# An antibody Fv against a bacterial cell wall ligase

The target is UDP-N-acetylmuramoylalanyl-D-glutamyl-2,6-diaminopimelate–D-alanyl-D-alanine ligase from Gammaproteobacteria, possibly just one domain of it.

Target sequence: MISVTLSKIADVLGAEHRGADLTLDTVITDTRKVTPGCLFVALKGERFDAHDFADKAKANGAGALLVSRPLDIDLPQVIVKDTRQAFGQLAAWVRMQVPARWWR

Starting Fv: VH: QVQLLQGGAGLLKPSETLSLTCAVYGGSVSDYFWSWIRQPPGKGLEWIGEIDYAEKPSYNPSLESRISISVDTSKNQVFLRVRFVTAADTAVYFCSGATYSDDEGIVMHIWGQGTMVTVSS VL: DIVMTQSPLSLPVTPGEPASISCRSSQSLLYSNGKSDLVWYLQKPGQAPHLLIYLASNRYSGVPGRFSGSGSGTDFTLKISRVEVEDVGVYYCMQSQRLPLTFGQGTKLEIK

The site spans two loop segments, T29–V34 and L43–D49, and helical residues including F53, D55, K56 and R84. Charged side chains surround the hydrophobic L43, F48 and F53.

All structures and all changes in binding described here come from computation, and none has been checked by experiment. Numbering is sequential along each chain. Antibody residues are marked VH or VL; unmarked residues belong to the target.

## Trial 1

VH D31S replaces a CDR-H1 aspartate that forms a salt bridge with R47, and VH E104D shortens a CDR-H3 side chain with no steady contact. Predicted affinity falls, and the starting design stays. The variant has no reliable pose; losing the charge opposite R47 may contribute.

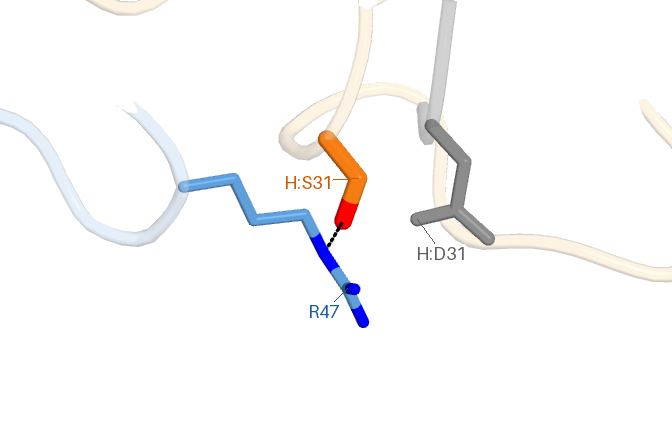
VH D31S beside R47, with the old side chain gray, the new one orange and the target blue. Only one of the repeated predictions is pictured each time, with dashes for its possible hydrogen bonds; some don't hold up in repeat predictions, and the text doesn't count them.

## Trial 2

VH D31Q and VH S58Y change the partners of R47 and K33, while VH Y53V and VH Y100D replace rings lying against F48. The result is a predicted loss, with no dependable pose. Removing two aromatics from a hydrophobic patch is a plausible cause.

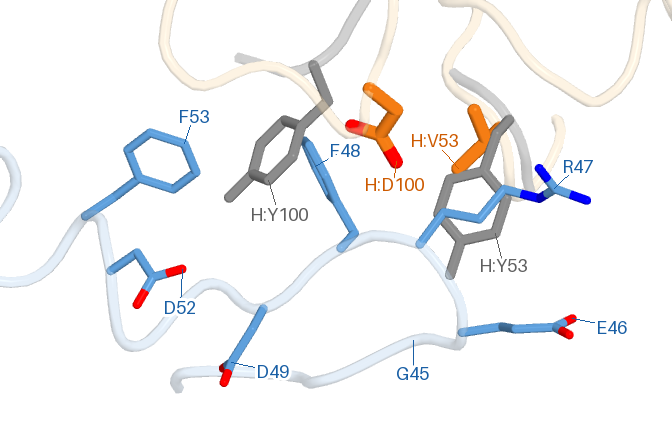
VH Y100D and VH Y53V near target F48 and F53, overlaid on the earlier pose.

## Trial 3

VL Y31D replaces a ring resting on D55 and K56, VL D37E lengthens a salt bridge partner of K56, and VH I106G removes a side chain without steady contacts. Predicted affinity drops and the pose is uncertain. The new aspartate might repel D55.

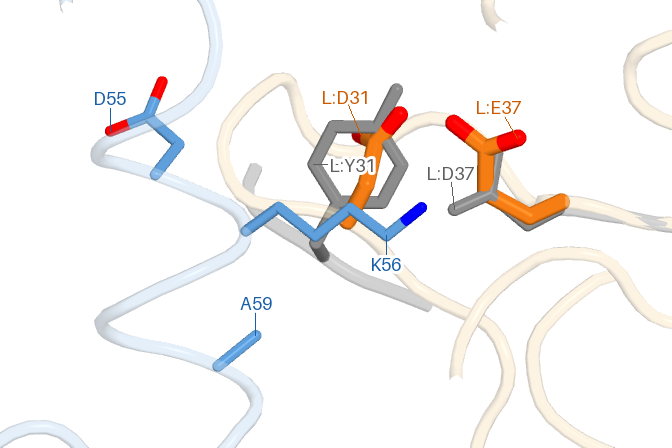
VL Y31D and VL D37E near target D55 and K56, overlaid on the earlier pose.

## Trial 4

VH Y32D and VH I106F alter residues with no steady contact, and VH K56I replaces a lysine grazing T29. Predicted affinity rises, and all three mutations carry forward.

The pose shifts. VH D32 forms a salt bridge with R47, VH I56 lies against T29 and VH F106 against R32, while VL loses some contacts with D55, K56 and N60. Any of these mutations could help: aspartate complements arginine's charge, and a ring can cover its flat guanidinium group.

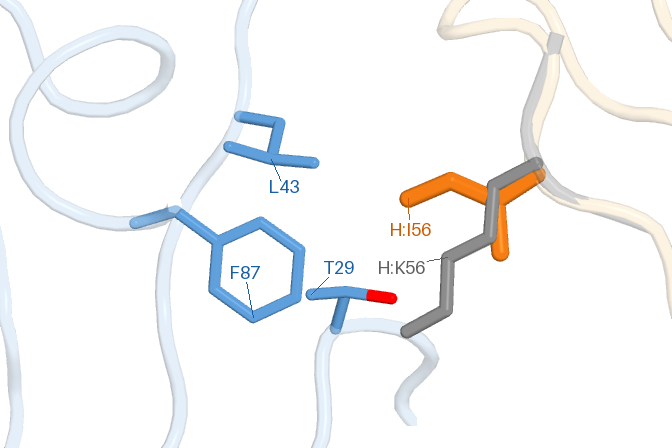
VH K56I near T29, L43 and F87, with the old binder overlaid on the new pose.

## Trial 5

VH Y53F removes the hydroxyl from a ring that contacts L43, K44, G45 and F48 and hydrogen bonds to the L43 backbone. VH S28K changes a residue with no steady contact. The pair brings a predicted gain and joins the best design so far.

VH F53 keeps the packing and makes a backbone hydrogen bond to R84, while VH K28 finds no steady partner. The hydroxyl seems dispensable, though the lysine may contribute indirectly.

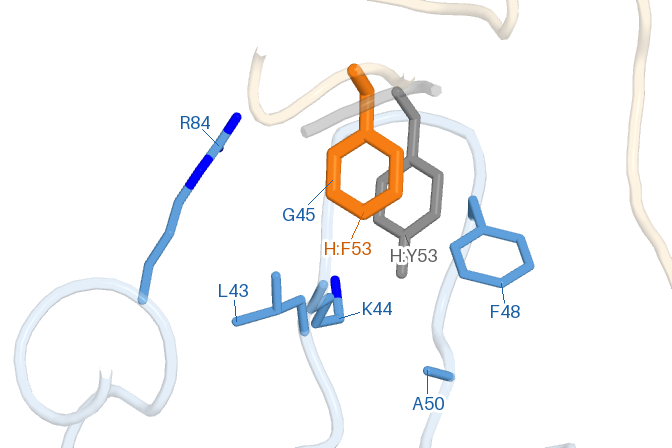
VH Y53F among L43, G45, F48 and R84.

## Trial 6

VH F33P replaces a ring touching F48. In CDR-H3, VH S101Y changes a residue grazing target F53, while VH D103N and VH E104D change residues without steady contacts. Predicted affinity rises, and all four are kept.

VH P33 still meets F48, VH N103 brushes target D52 and F53, and VH Y101 has no steady partner. VH D104 forms a salt bridge with K56, a plausible benefit, although this mutation also appears in the predicted loss of trial 1. VH A54 and VH I56 take over the L43 contact from VH F53.

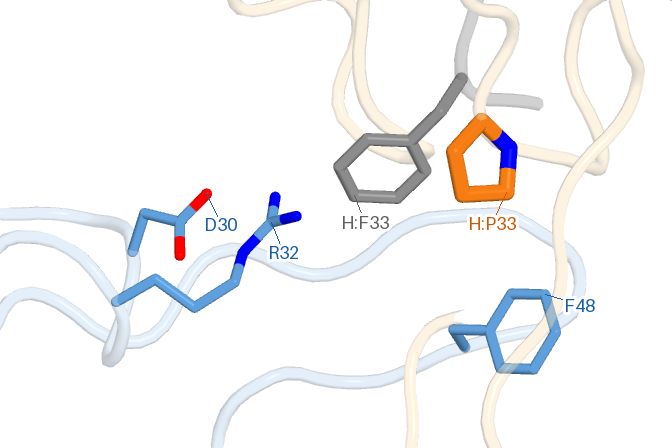
VH F33P beside F48, D30 and R32.

## Trial 7

VH F53M replaces the ring now contacting target F48, A50 and F53. VH T99V changes a residue grazing F48, and VL Y31K one that lies against K56 and hydrogen bonds to its backbone. Predicted affinity falls sharply, leaving no reliable pose. Lost aromatic packing and repulsion between lysines are both possible causes.

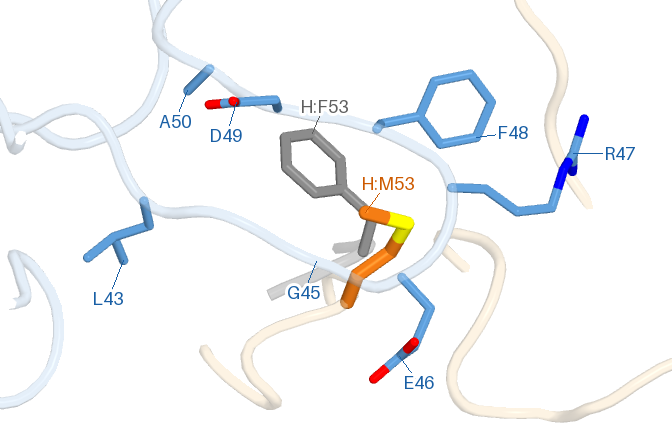
VH F53M near L43, F48 and A50, overlaid on the earlier pose.

## Trial 8

VH Y100V shrinks the ring against target F48 and F53, VH D31I changes an R47 contact, and VH D104E lengthens the partner of K56. VH S30D alters a residue without steady contacts. A large predicted loss follows, with an uncertain pose. Valine may be too short to span both phenylalanines.

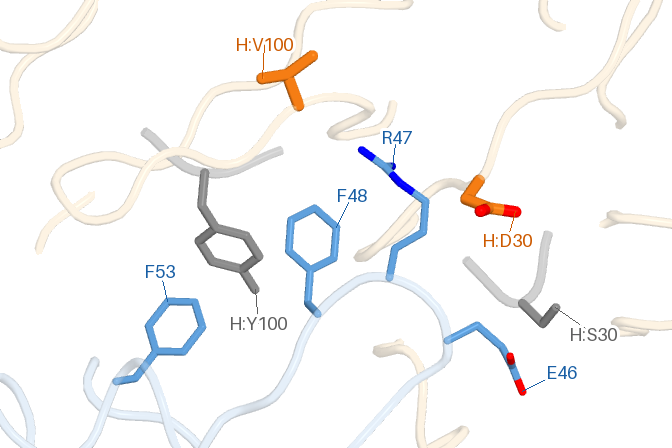
VH Y100V and VH S30D near target R47, F48 and F53, overlaid on the earlier pose.

## Trial 9

VH E50R reverses a charge that pairs with R32 but lies near D30. VH P33I changes an F48 contact, and VL R98V replaces a residue that touches K33 and hydrogen bonds to the R32 and V34 backbone. Predicted affinity drops steeply, and no convincing pose emerges. Repulsion from R32 and lost hydrogen bonds may outweigh any attraction to D30.

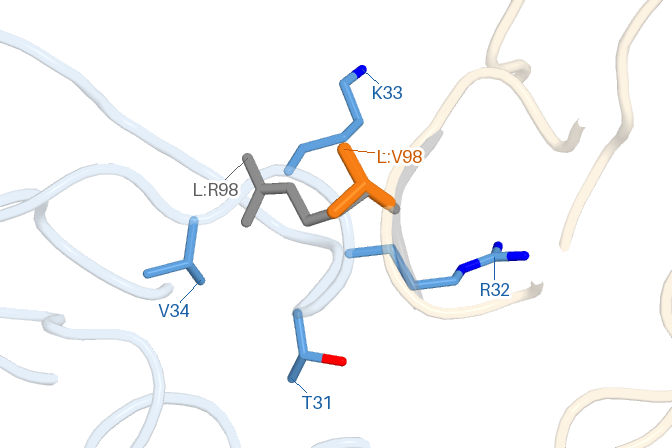
VL R98V near R32, K33 and V34, overlaid on the earlier pose.

## Trial 10

VH F106Q replaces the ring on R32, and VL L99Y enlarges a residue against R32 and K33. VH T99E adds charge beside F48, while VH Y101S changes a residue with no steady partner. The predicted loss is large and the pose unresolved. Disturbed packing around R32 is one possible reason.

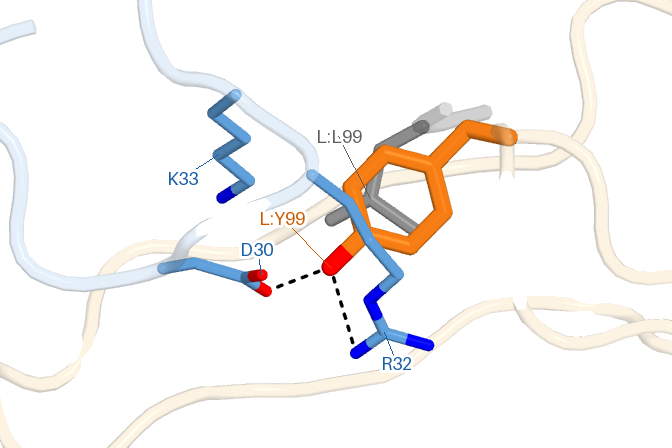
VL L99Y beside D30, R32 and K33.

## Trial 11

VH F53N and VH Y100F alter the two rings against target F48 and F53. VH N103Y changes a residue brushing target D52 and F53, and VL D37E one now barely reaching K56. Predicted affinity falls far, with no trustworthy pose. A small polar asparagine probably suits the hydrophobic patch poorly.

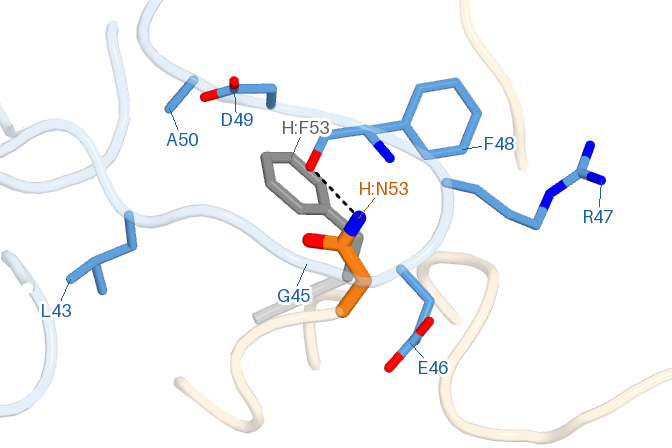
VH F53N near L43, F48 and A50.

## Trial 12

VH I56F enlarges a contact with L43, and VH F106V shrinks one with R32. VH N103D restores a charge near target D52, while VH V107W changes a residue without steady contacts. The outcome is a large predicted loss. With no reliable pose, crowding at L43, repulsion from D52 and exposure of R32 are only conjectures.

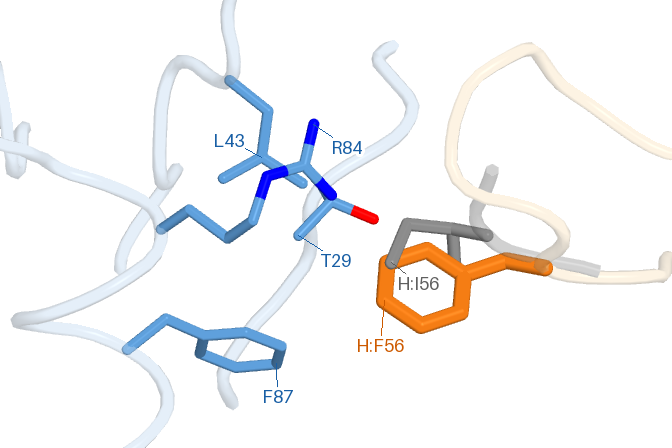
VH I56F among T29, L43, R84 and F87.

## Trial 13

VH F53W enlarges the ring on target F48, A50 and F53. VH D31S, VH S58G and VH D104Y change residues that touch R47, graze K33 and pair with K56, respectively. Predicted affinity falls sharply.

VH W53 touches G45 and F48 but misses target A50 and F53. VH Y104 contacts K56 without a salt bridge, and hydrogen bonds to R84 and the R32 backbone disappear. These losses apparently outweigh new bonds from VH S31 and VH K28 to E46.

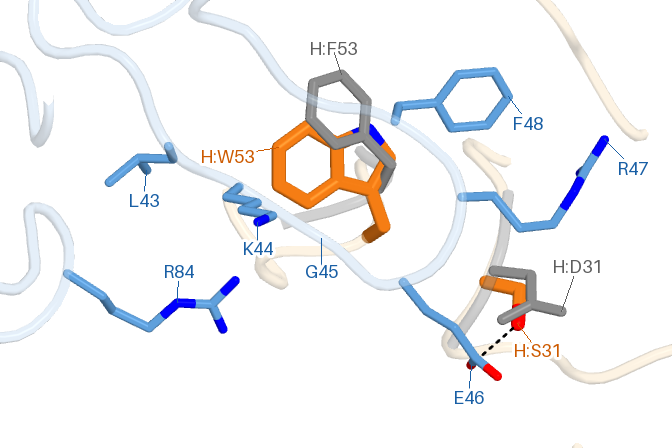
VH F53W and VH D31S near E46, R47 and F48.

## Trial 14

VH F53W again enlarges the ring on F48, now with VH D31E at R47, VL Y31S at K56, and VL L101Y at a position grazing R32. The predicted loss is large.

VL Y101 hydrogen bonds to R32 and VH E31 reaches E46, but VL S31 barely meets K56 and VL R98 loses contacts with R32 and K33. Tryptophan again misses target A50 and F53, suggesting a poorer fit than phenylalanine.

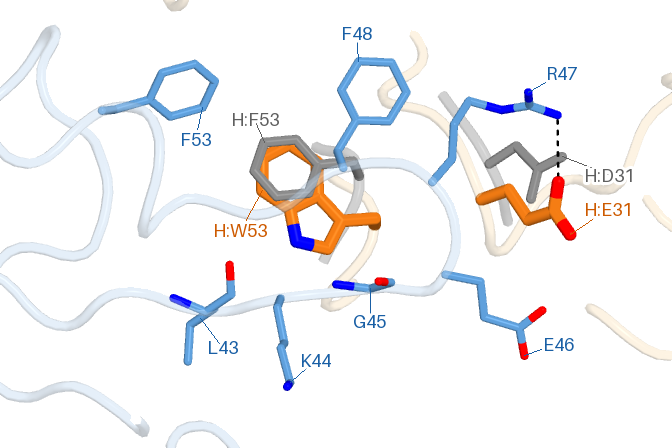
VH F53W and VH D31E near target E46, R47, F48 and F53.

## Trial 15

VH S58N changes a residue grazing K33, VH Y100V shrinks the ring on target F48 and F53, and VL L99I reshapes a contact with R32 and K33. Predicted affinity drops steeply.

VL I99 preserves its contacts and VH N58 gains a hydrogen bond to D30, but VH V100 touches only target F53. Losing F48 is the likeliest cost.

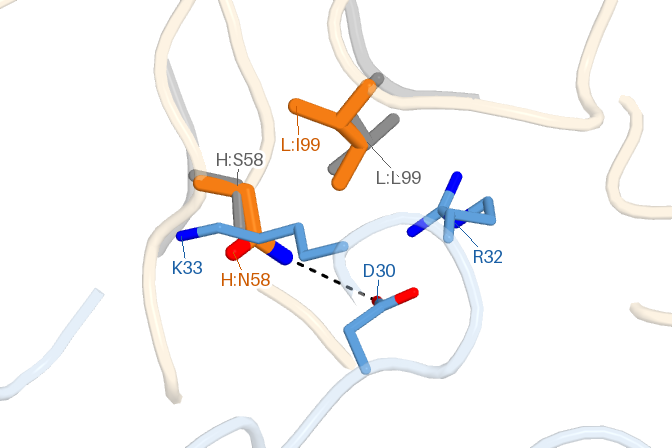
VL L99I and VH S58N beside D30, R32 and K33.

## Trial 16

VH I56F at L43 and VH N103D near target D52 are combined with VH Y100L, at target F48 and F53, and VL R98G, which removes the side chain bonding to the R32 and V34 backbone. A large predicted loss results, without a dependable pose. Giving up both the ring and the arginine may weaken two anchors at once.

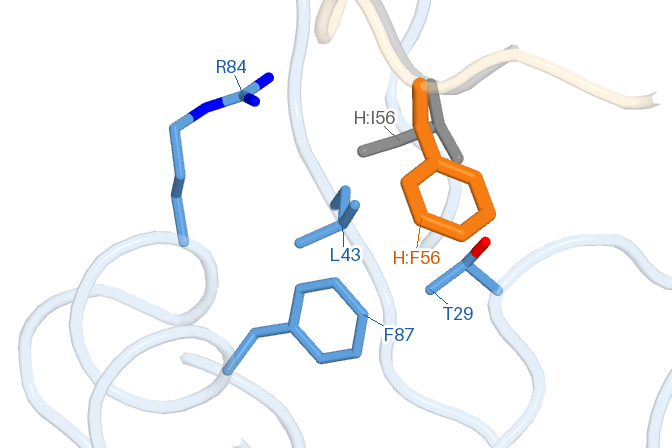
VH I56F near T29, L43, R84 and F87, overlaid on the earlier pose.

## What the predictions favor

The best design comes from trial 6 and carries the mutations of trials 4, 5 and 6. Its predicted affinity is far above that of the start, and its interface is modelled with confidence.

Final Fv: VH: QVQLLQGGAGLLKPSETLSLTCAVYGGKVSDDPWSWIRQPPGKGLEWIGEIDFAEIPSYNPSLESRISISVDTSKNQVFLRVRFVTAADTAVYFCSGATYYDNDGFVMHIWGQGTMVTVSS VL: DIVMTQSPLSLPVTPGEPASISCRSSQSLLYSNGKSDLVWYLQKPGQAPHLLIYLASNRYSGVPGRFSGSGSGTDFTLKISRVEVEDVGVYYCMQSQRLPLTFGQGTKLEIK

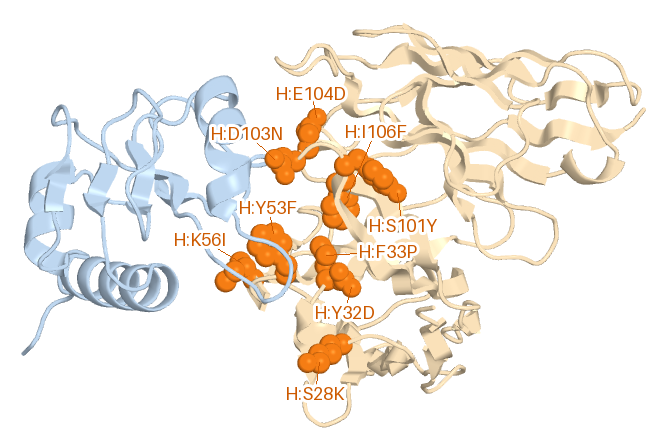
The final complex, with the target pale blue, the binder pale orange and side chains that differ from the start as orange spheres.

Because every trial combines mutations, individual preferences remain inferences. The predictions favor aromatic cover for target F48 and F53, supplied by VH F53 and VH Y100, with VH P33 alongside and aliphatic VH A54 and VH I56 against L43.

Around this core they favor acidic partners for the target's basic residues: VH D32 for R47, VH E50 for R32 and VH D104 for K56. VH F106 and VL Y31 add rings against R32 and K56, while VL R98 and VL L99 hold the R32–V34 backbone through hydrogen bonds.

The changes to avoid are shrinking the core rings, enlarging VH F53 to tryptophan, placing positive charge opposite R32 or K56, and trading core packing for peripheral hydrogen bonds.